The surface this binder covers lies on a bacterial SRPBCC domain-containing protein, where several loops, a few strands and a stretch of helix come together. It mixes aromatic rings, methionines and prolines with polar and charged side chains.

The target's sequence: MTKSNEQEKIEPFVISRVFDAPRELVFKAFTEPERMKEWWGPKGFKGIAGEMDLRPGGRYHYGLQAPDGSIMWGLFVYREVSAPERIVLVNSFSDAEGGLTRHPMNPKWPLRMLSIFTFEDVGSGKTKLTVSWTPIEESAEEREVFEQARPSMTQGWSGTFGQLESYLGALQKGE

The starting design, a 72-residue minibinder with three helices: QKLSPEEIKERVFRQIRRIYSEFSRENGDDDPESVEKLRRKMLSYTREFLAEHSDDADEVIESLESFFFWIF

Predicted complex (target, then binder):
Amino acid sequence: MTKSNEQEKIEPFVISRVFDAPRELVFKAFTEPERMKEWWGPKGFKGIAGEMDLRPGGRYHYGLQAPDGSIMWGLFVYREVSAPERIVLVNSFSDAEGGLTRHPMNPKWPLRMLSIFTFEDVGSGKTKLTVSWTPIEESAEEREVFEQARPSMTQGWSGTFGQLESYLGALQKGE
Amino acid sequence: QKLSPEEIKERVFRQIRRIYSEFSRENGDDDPESVEKLRRKMLSYTREFLAEHSDDADEVIESLESFFFWIF
């Protein structure tokens, strides 16, 4: 056992938002690949959905196509799927074949990020989504990168929540 | 002929990929200072390009800011 394993626990990054949509719909936005590809990713990117195997050990390999046609790939490996209230997964960047890769712009970004999504029915057709991110199996350098990135993660997740909010709003107007 | 917002986004992202490729070839990986230099170079190019080409750059800026928060 090294001295780095004896250091303090890392605090998760946690962010929440209340969405004007029923919990089942918000949960489906995360668990149906044809829905997830419409909102998951940077603004202006096109989602490419693979098969989504929603069970412990199952995988979801996806692509995010930039306006120049290049594709950024990602991989979820599920640990828990408890409909309609909770998803636990490990999030990583990947290659086109579904292999794990380092972050393309910062190779010290944690290779594996434990991601916990919780969905709370808060009444009146509204859902509180909470996202918890914690690096796992990280090096000391990866931990430091994660700590320095907390403001960026707030801003990035706020943007991603905005895209989900727009997606959910568009669906309900179509009713 | 004027460029559409889609053409502007395509050209900006293509050049961003070129900057990344050149940077990676010259500097290798694993250096936090190098990553920040790369980010600044990408943003500088983008600001200069948009200043030259667009009265309607807001959508491109939003896409790039969203992209940068996803990867930086």

All binding verdicts here come from predictions, and the structures too are computed rather than measured. Each step changes the binder and is compared with the best design so far, initially the starting design, which has no reliably modelled position on the target.

## Step 1: Phe13 and Arg17

Changing phenylalanine 13 to tyrosine and arginine 17 to alanine is predicted to be damaging. The first helix gains a hydroxyl and loses a positive charge, but placement stays uncertain, so no contact explains the drop.

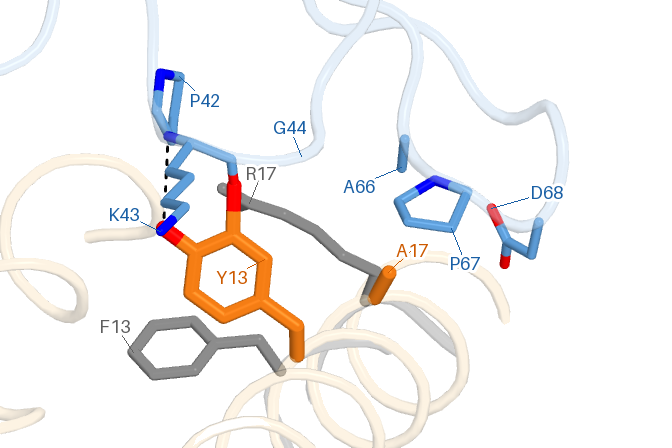
Tyr13 and Ala17 with the target's Pro42, Lys43, Pro67 and Asp68, the old binder overlaid on the new pose, with old side chains gray, new ones orange and target residues blue. Here and below, any dashes link polar atoms that lie close in one sampled model; the discussion ignores those that don't recur across predictions.

## Step 2: Glu10, Lys37, Phe69 and Trp70

With glutamate 10 to proline, lysine 37 to arginine, phenylalanine 69 to asparagine and tryptophan 70 to serine, predicted affinity falls. Proline may strain the first helix, and two rings vanish near the binder's end, but without a dependable pose these explanations are guesses.

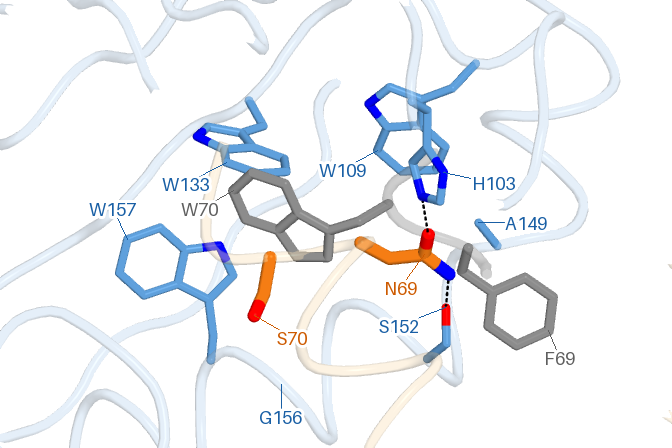
Asn69 and Ser70 with the target's His103, Trp109, Trp133 and Trp157, the old binder overlaid on the new pose.

## Step 3: Glu62 and Phe69

The predicted effect of glutamate 62 to methionine and phenylalanine 69 to tryptophan is negative. The third helix becomes more hydrophobic, yet the binder still finds no definite position.

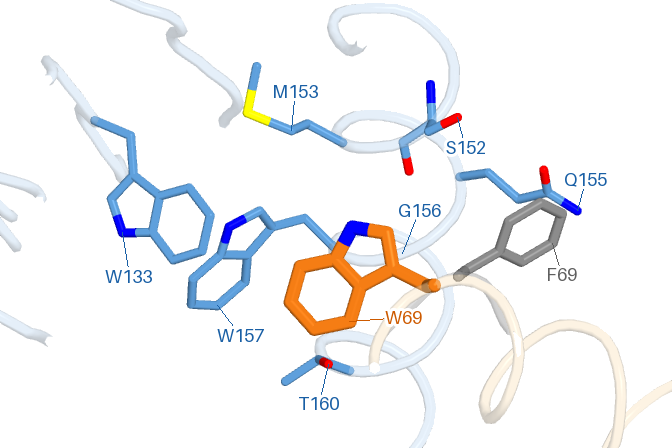
Phenylalanine 69 to tryptophan, with the target's Trp133, Ser152, Gln155 and Trp157.

## Step 4: Ser66 and Phe69

Serine 66 to threonine, paired with phenylalanine 69 to leucine, lowers predicted affinity. Threonine's branching tends to suit helices poorly, and leucine lacks a flat ring, though there are no trustworthy contacts to confirm either cause.

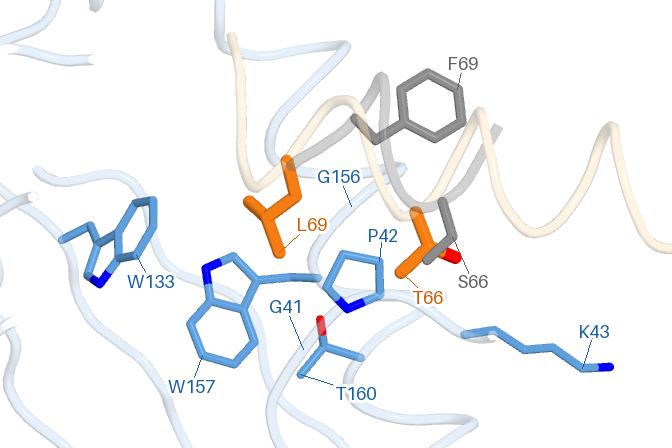
Thr66 and Leu69 with the target's Pro42, Lys43, Trp133 and Trp157.

## Step 5: Phe67 and Phe69

Changing both phenylalanine 67 and phenylalanine 69 to leucine is predicted to be damaging. The third helix stays greasy while losing two rings, which hints that hydrophobicity alone is insufficient. The pose remains unresolved.

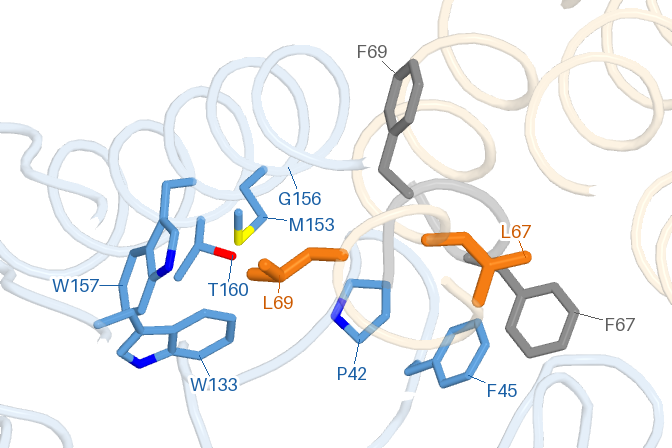
Leu67 and Leu69 with the target's Pro42, Phe45, Trp133 and Trp157.

## Step 6: Phe69 and Trp70

Phenylalanine 69 to asparagine and tryptophan 70 to serine have a negative predicted effect. Placement is again uncertain, but trading these rings for small polar groups is evidently costly even without step 2's other changes.

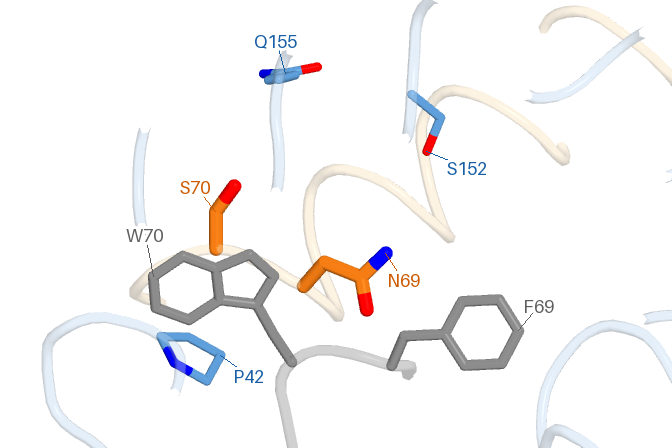
Asn69 and Ser70 with the target's Pro42, Ser152 and Gln155, the old binder overlaid on the new pose.

## Step 7: Ser66 and Phe69

For serine 66 to tyrosine with phenylalanine 69 to alanine, predicted affinity falls. In effect, a ring moves back about one turn along the third helix, and no clear interface emerges.

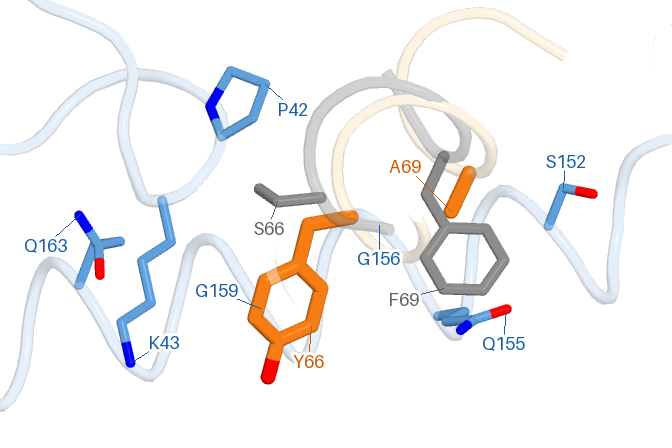
Tyr66 and Ala69 with the target's Pro42, Lys43, Ser152 and Gln155.

## Step 8: Lys9 and Glu10

Lysine 9 to aspartate and glutamate 10 to phenylalanine are predicted to be damaging. One charge on the first helix reverses and another gives way to a ring. The modelled binding is too uncertain to show which matters.

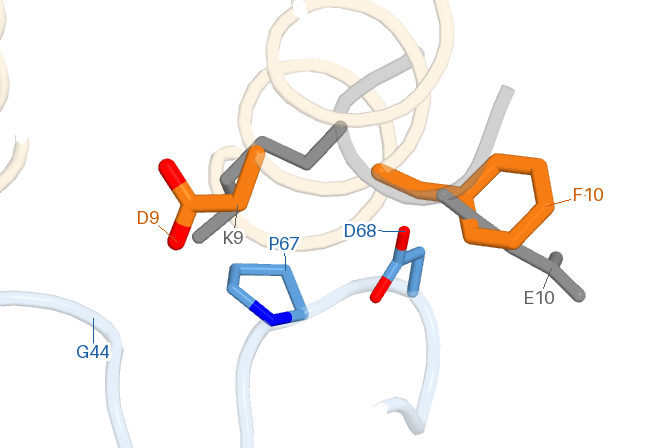
Asp9 and Phe10 with the target's Gly44, Pro67 and Asp68.

## Step 9: Arg17 and Trp70

When arginine 17 to lysine accompanies tryptophan 70 to glutamine, the predicted effect is negative. Lysine keeps the charge, while glutamine gives up a broad packing surface. The latter is the bigger chemical change, but no firm pose assigns it the blame.

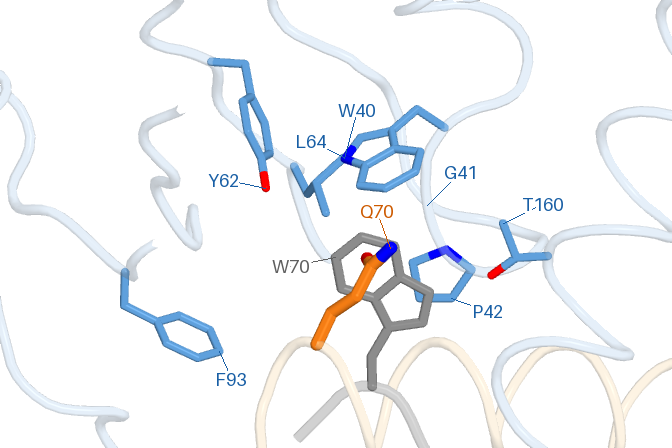
Tryptophan 70 to glutamine, with the target's Trp40, Pro42, Leu64 and Phe93.

## Step 10: Arg17 and Glu62

Predicted affinity falls with arginine 17 to alanine and glutamate 62 to leucine. Both remove charges that could form salt bridges, although the binder's position is too doubtful to identify partners.

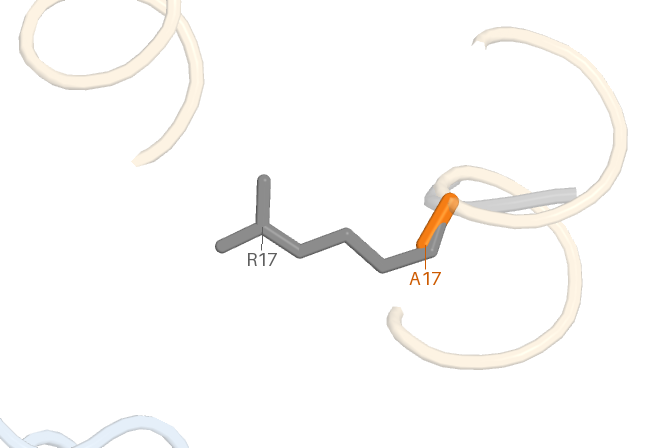
Arginine 17 to alanine, the old binder overlaid on the new pose, with no target residue near enough to draw.

## Step 11: Tyr20 and Phe72

Tyrosine 20 to threonine and phenylalanine 72 to glutamine are predicted to be tolerated, leaving the outcome about level. The binder now takes up a position, with Thr20 grazing the target's Pro104 and Met105, and Gln72 skimming its His103, Trp109, Ala149 and Ser152. Such light contact probably adds little, and the starting design remains the best design so far.

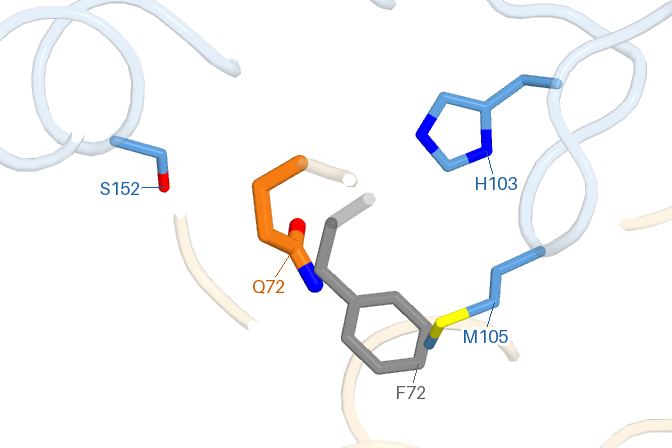
Phenylalanine 72 to glutamine, with the target's His103, Met105 and Ser152.

## Step 12: Ser63 and Phe67

Serine 63 to glutamine plus phenylalanine 67 to isoleucine is predicted to be damaging. As in step 5, an aliphatic side chain replaces the ring at 67, and there is no settled interface to explain the loss.

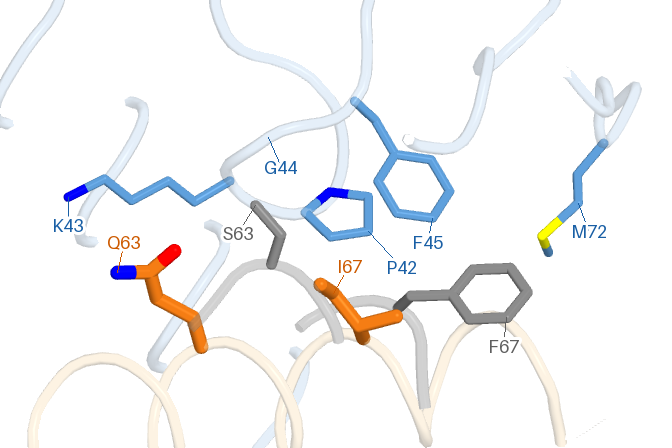
Gln63 and Ile67 with the target's Lys43, Gly44, Phe45 and Met72.

## Step 13: Glu10 and Phe67

With glutamate 10 to valine and phenylalanine 67 to tyrosine, predicted affinity rises. Where the start had no reliable contacts, Tyr67 now rests against the target's Phe45 and Met72, good partners for an aromatic ring. Val10 only brushes the target's Pro67 and Asp68, though removing a negative charge near that aspartate may help. The credit cannot be divided, and both changes carry forward.

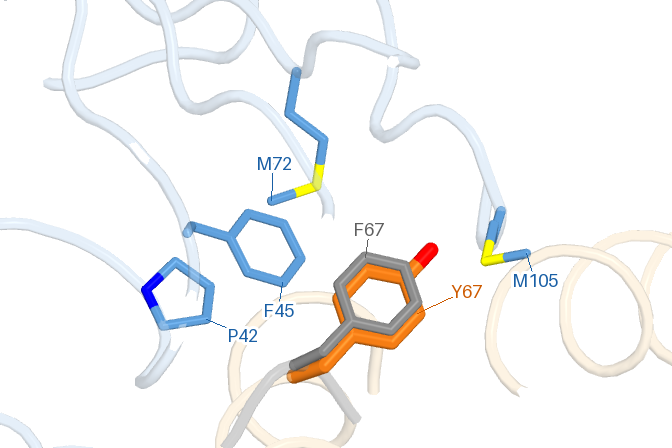
Phenylalanine 67 to tyrosine, with the target's Pro42, Phe45, Met72 and Met105.

## Step 14: Ile71 and Phe72

Isoleucine 71 to tyrosine and phenylalanine 72 to leucine, both in the binder's tail, are predicted to be strongly advantageous. Ile71 lay against the target's His103 and Met105. Tyr71 keeps the backbone hydrogen bond to His103 but presses against the target's Pro42, Met72, Phe93 and Pro104, a hydrophobic patch that plausibly rewards a larger ring. Leu72 sits on the target's Met105, whereas Phe72 hardly reached His103.

Elsewhere, the binder's Glu62 gains contact with the target's Lys43, and its Trp70 loses a backbone hydrogen bond to His103. This becomes the best design so far.

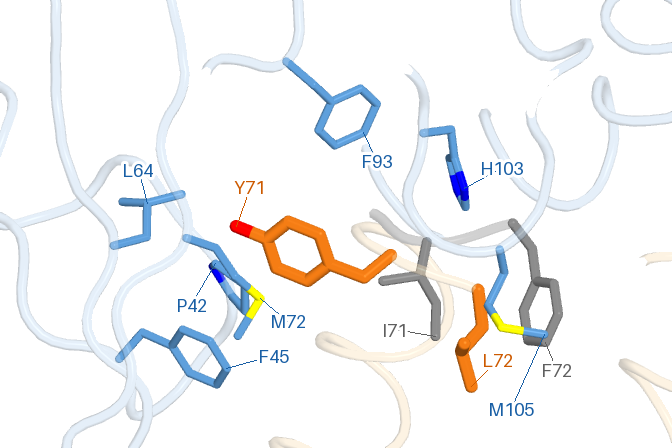
Tyr71 and Leu72 with the target's Pro42, Met72, Phe93, His103 and Met105.

## Step 15: Phe13 and Phe69

Phenylalanine 13 to leucine together with phenylalanine 69 to leucine sends predicted affinity sharply down. Phe13 had covered the target's Phe45, Pro67 and Asp68, and Phe69 had lain along its helix at Ser152, Gln155 and Gly156. With the leucines, the binder no longer holds a dependable pose. Flat rings may fit these surfaces better, though either replacement could be responsible. Both phenylalanines stay.

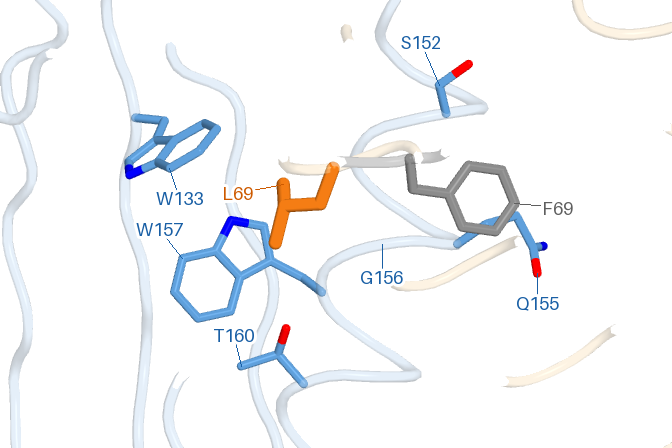
Phenylalanine 69 to leucine, with the target's Trp133, Ser152, Gln155 and Gly156.

## Step 16: Asp30, Pro32, Ser63 and Leu72

The predicted effect of aspartate 30 to proline, proline 32 to phenylalanine, serine 63 to isoleucine and leucine 72 to glutamine is positive, and the pose shifts. Positions 30 and 32 had no consistent contact before. Now Pro30, in a loop, meets the target's Pro107, and Phe32, on the second helix, leans on the target's Val145, Gln148 and Ala149. Ile63 trades serine's hydrogen bond to the backbone of the target's Lys43 for packing against Lys43 and Gly44.

Gln72 leaves leucine's spot on the target's Met105 to nestle among Trp40, Trp133 and Trp157. It hydrogen bonds to the target's Thr160 and, through a backbone bond, to Asn91. This mixed pocket seems to suit a long polar side chain, but glutamine made only glancing contact in step 11, so context probably matters.

The binder's Val10, Phe13 and Val35 gain packing on the target's Asp68, Ala66 and Asn106, respectively. Its Tyr20 loses a hydrogen bond to the backbone of the target's Pro104, while Phe69 leaves the target's Gly156 and Tyr71 leaves its Met72. All four changes are kept, with none singled out as the cause.

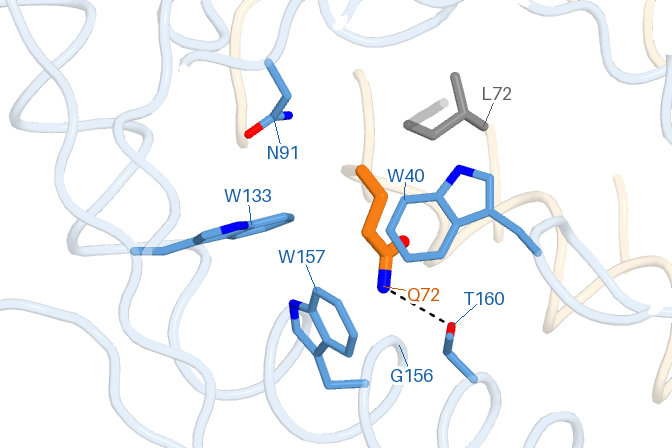
Leucine 72 to glutamine, with the target's Trp40, Asn91, Trp133, Trp157 and Thr160, the old binder overlaid on the new pose.

## What this target wants

The best design overall combines steps 13, 14 and 16, and has a confidently modelled interface and far better predicted binding than the start: QKLSPEEIKVRVFRQIRRIYSEFSRENGDPDFESVEKLRRKMLSYTREFLAEHSDDADEVIEILESYFFWYQ

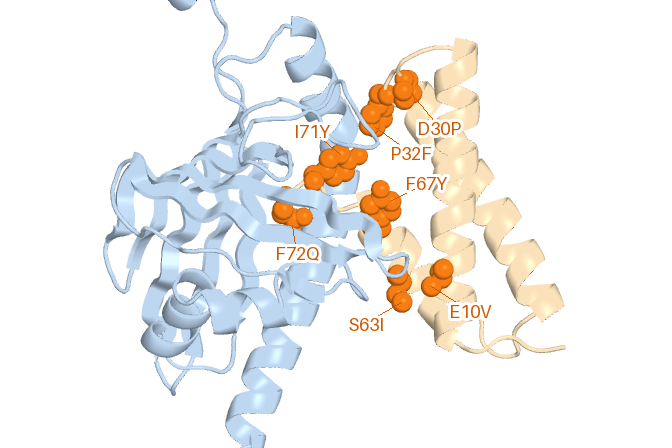
The whole final complex, with the target pale blue, the binder pale orange and side chains that differ from the start as orange spheres.

The predictions favor a cluster of rings at the end of the binder's third helix and in its tail. Tyr67 covers the target's Phe45, Met72 and Met105, and Phe69 lies against its Ser152 and Gln155. In the shifted pose, the binder's Trp70 takes over the target's Pro42, Met72 and Phe93 patch and the backbone bond to His103, while Tyr71 meets the target's His103, Trp109, Trp133 and Ser152. Beside them, Gln72 brings hydrogen bonding to the target's tryptophan-lined pocket.

Around this core, the favored design places Phe13 and Phe32 on separate target patches, and Tyr20, Met42 and Phe68 around the target's Met105. Complementary charges complete it, with salt bridges from the binder's Arg17 to the target's Asp68 and from its Glu62 to the target's Lys43.

The predictions argue against replacing the binder's Phe13, Phe69 or Trp70, giving up the ring at 67, or altering Arg17 or Glu62. Every such change came with others, so these cautions rest on recurring patterns and modelled contacts rather than isolated tests.